# Shaping a minibinder for a Fusarium chromo domain protein

The target was a chromo domain-containing protein from the Fusarium incarnatum-equiseti species complex.

Target sequence: MPTPSAAATAKALTDASEREITSHHVSQEFRAVIFTAEYTTSTGKKITEIPEKNLQEIDEPLVLAYWKQKGGRATTGLGKDGILKVLDEMKRYWVVQWVGYPADEDGVTCETKDVVARKCPEAIIKWRNSLSREQLYMVQDFSIGIGGMGGIPGWALELPTIDEDDLTEAEEENLGIF

Starting minibinder: MTLREKLQKILSDPELKDEFEDQADDFLDYYMEEKGIPSIPFSEYQEAKRESFLRFLKYIKSN

The predicted pose of the binder on its target:
């Protein structure tokens, strides 16, 4: 449950001109990394502690660069313990990204919907809120053509821009034995 | 009709969407089992999803 000081801290970090992670410690009780972060405001430098998830939500490149500098996240003894966000919806699964990991490595898994609903229901809510805006534009993608990327699923962006009837026989065979 | 337009039609029809998503989930389960991986890099998920869509088009053509 966020407190006013936690929300104020997150806002201050979001608005900061500079951010740096100076150290971390592991909370075994909460199975989480807590960063010590320095940040610059108009009144000077401030120091705060912030959970890894919250900082990654604000400045993911900073978090990932910190772990690269440290030689990886493995020394924490933590694995995939916290869900950062939902990347896509399947019928029976959520495609999730784990805290501390990028979306292009071992950091993405398909998790059953019951598991995600128990572990991180707020990630589902955030995804549905963003999807509502994207679905509003989805029908308009045909008519706009140039700028409307939010109206189609991300995986569909690399579909060939050909008519269905122009699929070659070889491409259809690559889909299966028929 | 283009592949993207066809996908939008499928996603706009609740019955077709439900059937596509069921078959896509089944394909993804098979894909991960065949590769023996417990995780899926997001780029591989996206590629597998595109493949499941093309397989679904072939399936509905046969009906």
């Amino acid at each position: 449950m966020p407190t006013p000081s936690a929300a104020a801290t997150a806002k201050a970090l979001t608005d900061a001109s500079e951010r740096e992670i100076t150290s971390h410690h592991v909370s075994q009780e909460f199975r989480a990394v807590i960063f010590t972060a320095e940040y610059t405001t108009s009144t000077g430098k401030k120091i705060t502690e912030i959970p890894e998830k919250n900082l990654q939500e604000i400045d993911e490149p900073l978090v990932l660069a910190y772990w690269k500098q440290k030689g990886g996240r493995a020394t924490t003894g933590l694995g995939k313990d916290g869900i950062l966000k939902v990347l896509d919806e399947m019928k029976r699964y959520w495609v999730v990204q784990w805290v501390g990991y990028p979306a292009d490595e071992d950091g993405v898994t398909c998790e059953t919907k019951d598991v995600v609903a128990r572990k991180c229901p707020e990630a589902i809510i955030k995804w549905r809120n963003s999807l509502s805006r994207e679905q509003l534009y989805m029908v308009q993608d045909f008519s706009i053509g140039i700028g409307g990327m939010g109206g189609i699923p991300g995986w569909a962006l690399e579909l060939p821009t050909i008519d269905e009837d122009d699929l070659t026989e070889a491409e259809e065979e690559n889909l299966g034995i028929f | 009709m283009t592949l993207r337009e066809k996908l939008q039609k499928i996603l706009s029809d609740p019955e077709l969407k439900d059937e596509f998503e069921d078959q896509a989930d089944d394909f993804l389960d098979y894909y991960m089992e065949e590769k023996g991986i417990p995780s899926i890099p997001f780029s591989e998920y996206q590629e597998a999803k595109r493949e499941s869509f093309l397989r679904f088009l072939k399936y509905i053509k046969s009906n």

All structures and outcomes here come from computational prediction, and none was confirmed by experiment.

## Helix 2 and its neighbors

Round 1 combined D25S+Y45L and underperformed the starting design in silico by a wide margin. The binder's D25, in helix 2, had rested against the target's M90 through Y93, hydrogen bonding to the backbone of K91 and R92 and forming a salt bridge with R92. Y45, in helix 3, had hydrogen bonded to the target's D88 and touched M90 and V95. Serine lacks aspartate's charge and leucine lacks tyrosine's hydroxyl, so either could have mattered. The variant could not be placed reliably on the target.

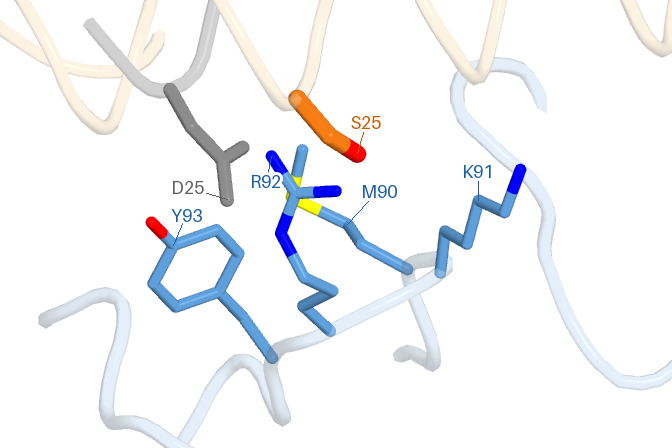
D25S near the target's M90, K91, R92 and Y93, with the old side chain gray, the new one orange and target residues blue. Dashes in these pictures mark polar contacts in a single prediction; the text follows the consensus of the predictions, so the two can differ.

In round 2, S12N+M32R+P38Q outperformed the starting design in silico. The binder shifted, and N12 in helix 1 met the target's Q140 and F142, where serine had made no steady contact. R32 traded methionine's contact with the target's C110 for one with T112 and a hydrogen bond to Y93. Q38, in a loop, only grazed the target, as proline had. The added polar contacts may have helped, though no single replacement can take the credit. This design became the parent, the running best on which later rounds were built.

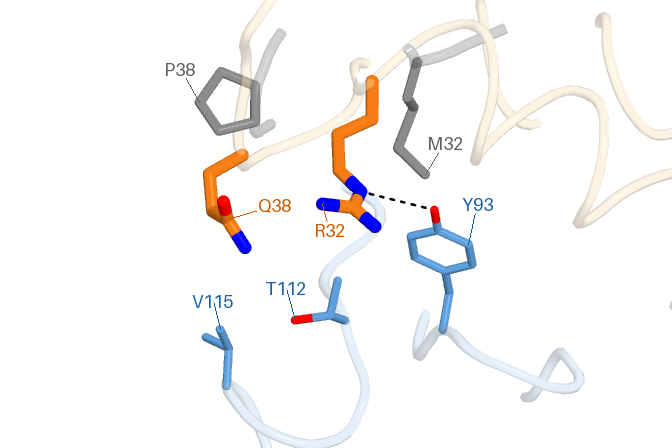
M32R and P38Q near the target's Y93, T112 and V115, with the old binder laid onto the new pose.

D29E, in round 3, performed on par with the parent and was not kept. The longer acid in helix 2 still hydrogen bonded to the target's Y93, but touched R92 without forming a salt bridge. The binder's D25 regained its own salt bridge to R92, which may have compensated.

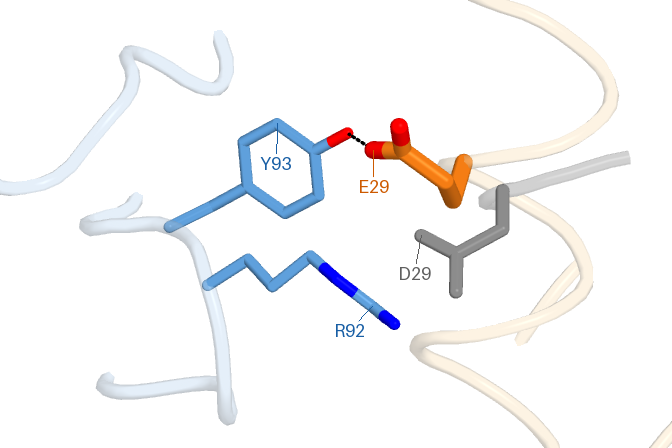
D29E beside the target's R92 and Y93.

## The starts of helices 1 and 3

Round 4 brought L3N+F42L, which outperformed the parent in silico and took its place. In helix 1, L3 had lain against the target's P160 and E164, whereas N3 only brushed that loop. In helix 3, the smaller L42 kept phenylalanine's contacts with the target's E105 and V108 and exchanged I146 for D104. The pose moved, bringing the binder's Y45 against the target's C110. Better overall seating is a possible explanation, but the two replacements were not tested apart.

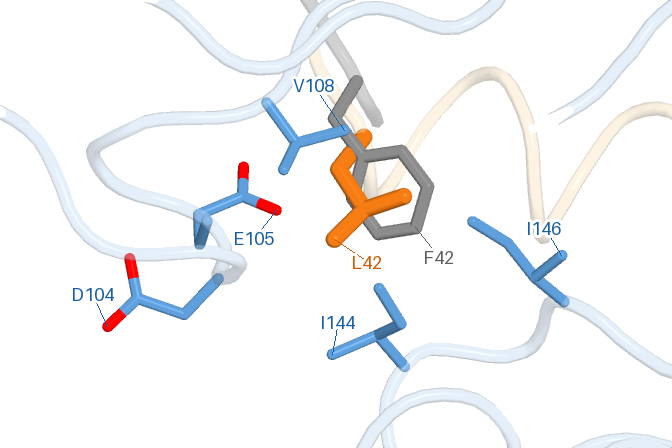
F42L among the target's D104, E105, V108, I144 and I146.

## Along helices 2 and 3

With K17R+R32K+Q46D, round 5 matched the parent in silico, and the parent stayed. Binder position 17 had no steady partner with either residue. K32 lost arginine's hydrogen bond to the target's Y93 but still lay against that ring and T112. D46 settled against the target's W155, which glutamine had only skimmed. The hydrogen bond from position 32 therefore seemed dispensable in this combination.

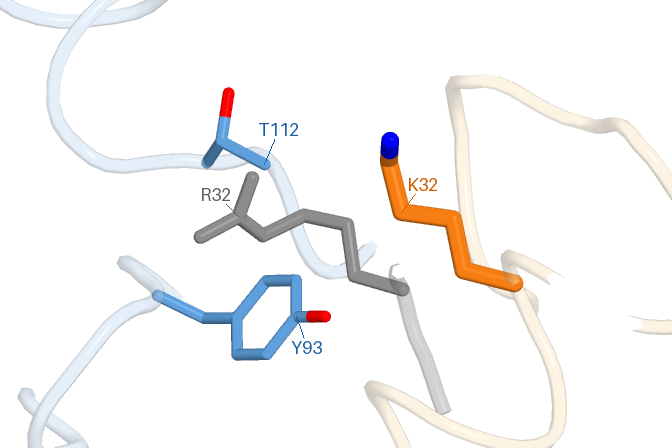
R32K next to the target's Y93 and T112.

Round 6 tried L28M, which made no appreciable difference and was dropped. In a shifted pose, methionine kept leucine's contact with the target's Y93 and also reached C110, while the binder's I40 lost Y93. Either flexible hydrophobic side chain appeared to suit this spot in helix 2.

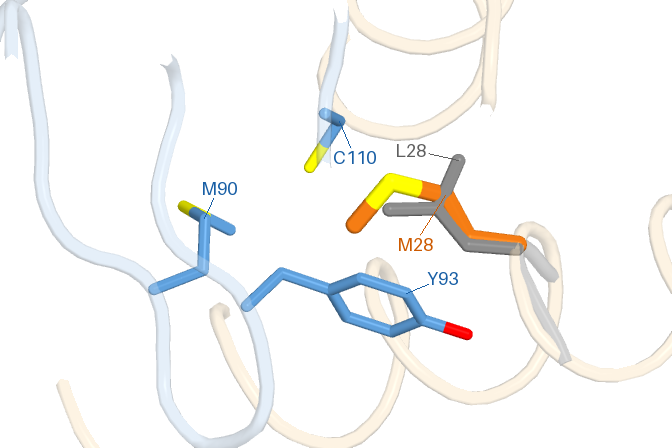
L28M near the target's M90, Y93 and C110, with the old binder laid onto the new pose.

D25E+R50Y came out level with the parent in round 7 and was not carried forward. E25 preserved the hydrogen bonds to the target's K91 and R92 backbone and added a salt bridge with R92, so a longer acid could evidently do the same job. In helix 3, R50 had rested on the target's W155 and L159, while Y50 met I152 and A156 instead. Gains and losses may have cancelled.

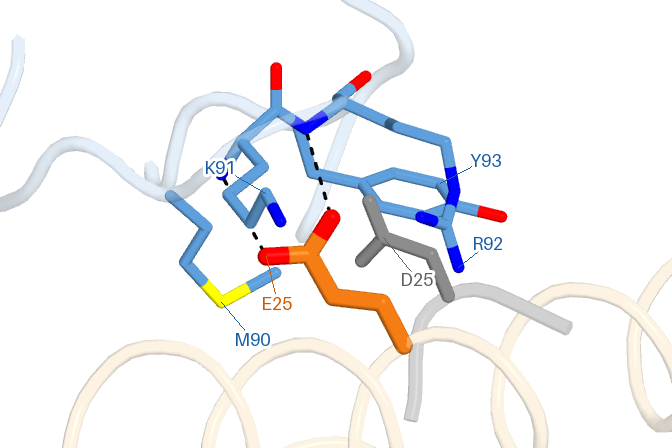
D25E against the target's M90, K91, R92 and Y93.

In round 8, L28V+E51K+F53Q underperformed the parent heavily in silico. V28 still touched the target's Y93 and added M90. K51 lost the faint contact that glutamate had made with the target's L175. F53, in helix 3, had sat against the target's W155 and L159, but Q53 hardly reached them. Putting a polar amide where an aromatic ring had covered hydrophobic side chains is a plausible cause, although the other replacements may have contributed.

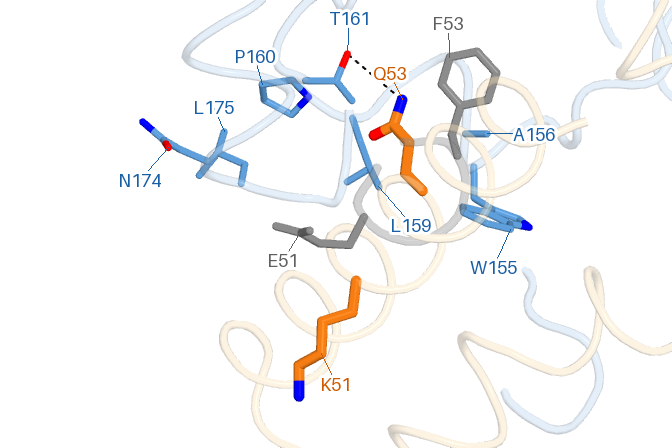
F53Q and E51K near the target's W155, A156, L159, P160, T161, N174 and L175.

Round 9 made the single replacement K49M, which outperformed the parent in silico. K49, in helix 3, had formed a salt bridge with the target's D88 and leaned on W155. Methionine gave up the salt bridge, kept W155 and added the target's M90. An uncharged chain probably fitted between these hydrophobic residues better than a lysine, whose charge is costly to shield from water. The pose also adjusted, and the binder's R4 gained a hydrogen bond to the target's L157 backbone. This design became the parent.

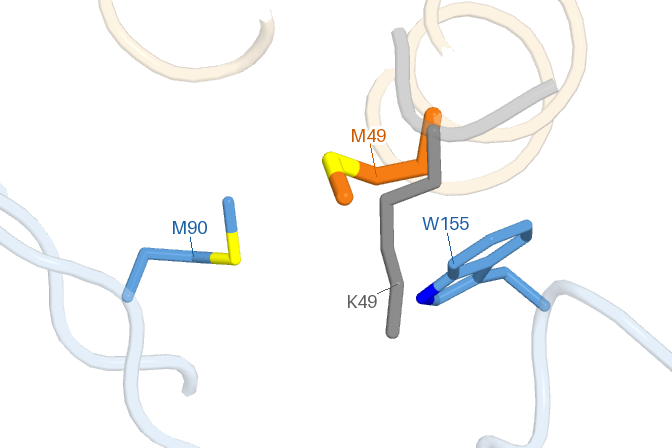
K49M with the target's M90 and W155, with the old binder laid onto the new pose.

## Helix 1 and its partners in helix 2

R4K, in round 10, tied with the parent and was set aside. Lysine reproduced both arginine's contact with the target's L157 and its hydrogen bond to that residue's backbone. Either long, flexible hydrogen bond donor seemed adequate.

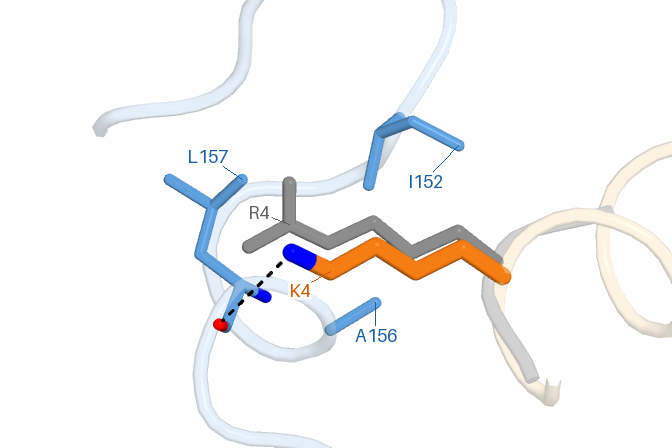
R4K near the target's I152, A156 and L157, with the old binder laid onto the new pose.

Round 11 paired R4W+L28W and drastically underperformed the parent in silico. No dependable binding pose emerged. In the parent, R4 had engaged the target's L157 and L28 had rested on Y93. Each position had accepted a flexible substitute, so a bulky, rigid tryptophan may have crowded one or both.

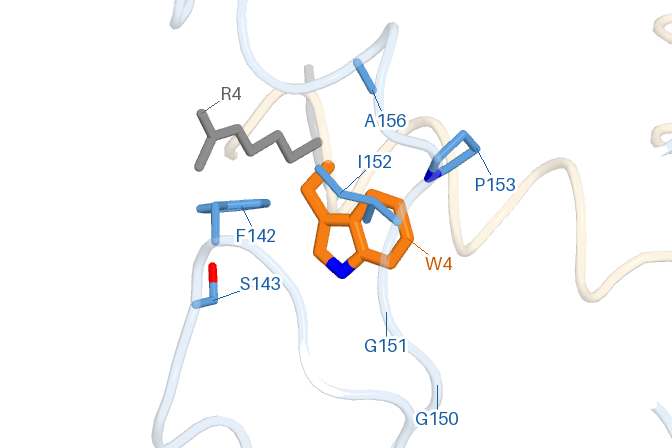
R4W near the target's F142, S143, G150 through P153 and A156, with the variant laid onto the earlier design's pose.

For round 12, K6Y+F20M underperformed the parent in silico. Neither lysine nor tyrosine at binder position 6 made steady target contact. M20, in helix 2, still touched the target's W155 as phenylalanine had, but the pose moved and the binder's M49 lost the target's M90. An aromatic ring may support W155 better, though an effect of K6Y cannot be excluded.

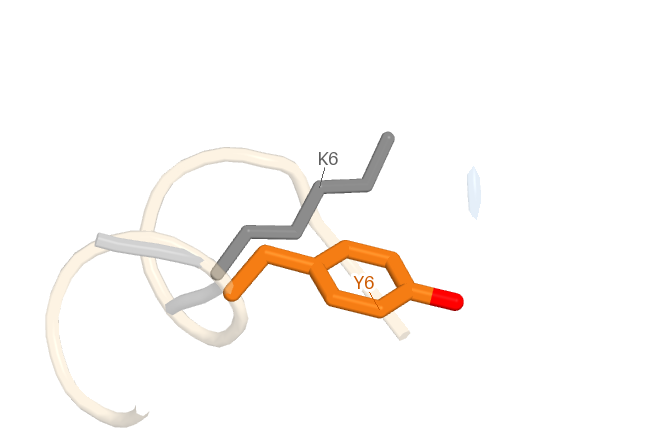
K6Y, with the old binder laid onto the new pose and no target residue close enough to draw.

The combination L11I+R32L+I60S underperformed the parent severely in round 13, and the prediction found no trustworthy arrangement for the complex. L11 had touched the target's P153, and R32 had hydrogen bonded to Y93, which leucine cannot do. Yet designs with methionine or lysine at position 32 had docked without that bond. I60, in helix 3, had no steady target contact, so a serine there might instead have loosened the binder's own fold. The cause remained unresolved.

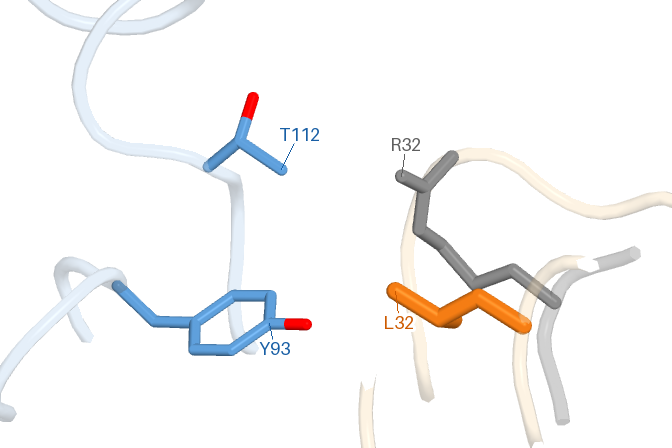
R32L beside the target's Y93 and T112.

Round 14 tested F20D alone, and it underperformed the parent sharply in silico. Aspartate lost the contact with the target's W155 and only brushed G150. As the binder moved, its N3 and R4 lost their hydrogen bonds to the target's backbone. A short, charged side chain is a poor partner for tryptophan's broad nonpolar face. Together with the smaller setback in round 12, this suggested that position 20 favors a large hydrophobic ring.

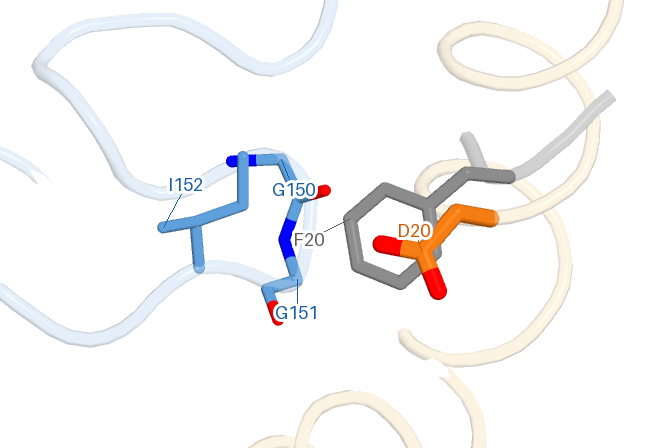
F20D near the target's G150, G151 and I152, with the old binder laid onto the new pose.

## The target's loops and acidic residues

In round 15, N3D+R50K+N63Q neither outperformed nor underperformed the parent, which was retained. D3 lost asparagine's hydrogen bond to the target's P160 backbone. K50 kept arginine's salt bridge with the target's E158 but gave up W155 and L159. Binder position 63 stayed clear of the target. The lost contacts do not explain the unchanged outcome.

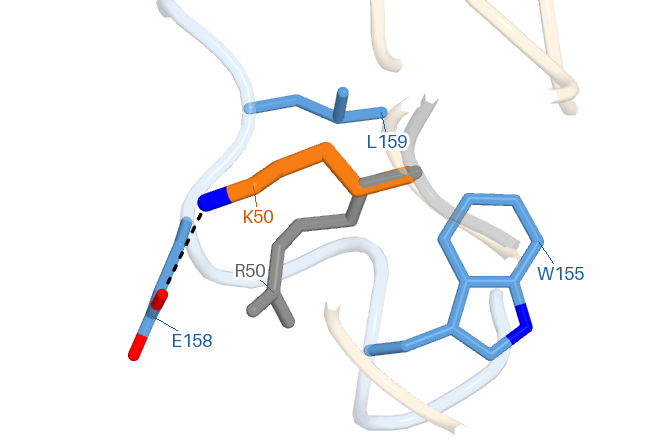
R50K near the target's W155, E158 and L159.

D18Y+D29H+L42K, in round 16, underperformed the parent greatly in silico. Y18 lost aspartate's salt bridge and backbone hydrogen bond with the target's K91. H29 still touched the target's R92, but lost the salt bridge to it and the hydrogen bonds to Y93. K42 retained leucine's contacts and added a hydrogen bond to the target's A103 backbone. Removing acids that faced a positively charged loop seems the likeliest cause, though no replacement was isolated.

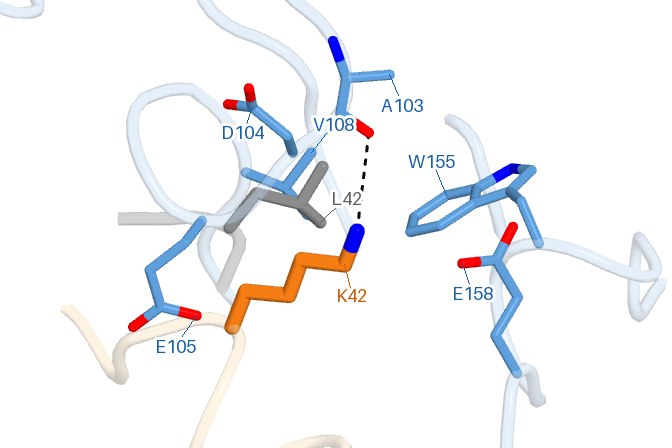
L42K among the target's A103, D104, E105, V108, W155 and E158.

## The whole interface

The best design was the one from round 9, carrying L3N+S12N+M32R+P38Q+F42L+K49M. It far outperformed the starting design in silico, and its interface was predicted with confidence.

Final minibinder: MTNREKLQKILNDPELKDEFEDQADDFLDYYREEKGIQSIPLSEYQEAMRESFLRFLKYIKSN

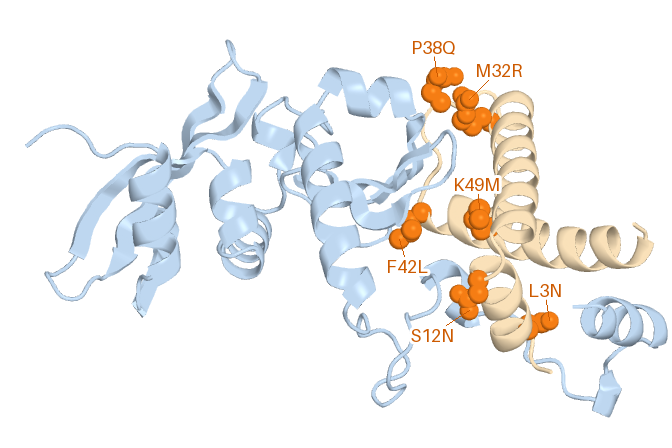
The final complex, with the target pale blue, the binder pale orange and side chains that differ from the start as orange spheres.

The predictions favor a hydrophobic surface around the target's W155, supplied by the binder's L7, F20, M49 and F53. The clearest evidence, from single replacements, supports phenylalanine over aspartate at position 20 and methionine over lysine at 49, even at the cost of a salt bridge. An aromatic residue at 53 also appears useful.

Facing the target's K91, R92 and Y93, the predictions favor an acidic helix 2, with D18, D22, D25, D26 and D29. Glutamate was tolerated at 25 and 29. Nearby, leucine or methionine suited binder position 28, and arginine or lysine suited 32. In the modelled complex, the binder's I40, L42 and Y45 covered the target's V95, V108 and C110, while arginine or lysine at position 4 hydrogen bonded to the target's L157 backbone.

The predictions argue most directly against an acid at position 20. On the weaker evidence of combined replacements, they also discourage a polar residue at 53, tryptophans at 4 and 28, and stripping the acids from helix 2.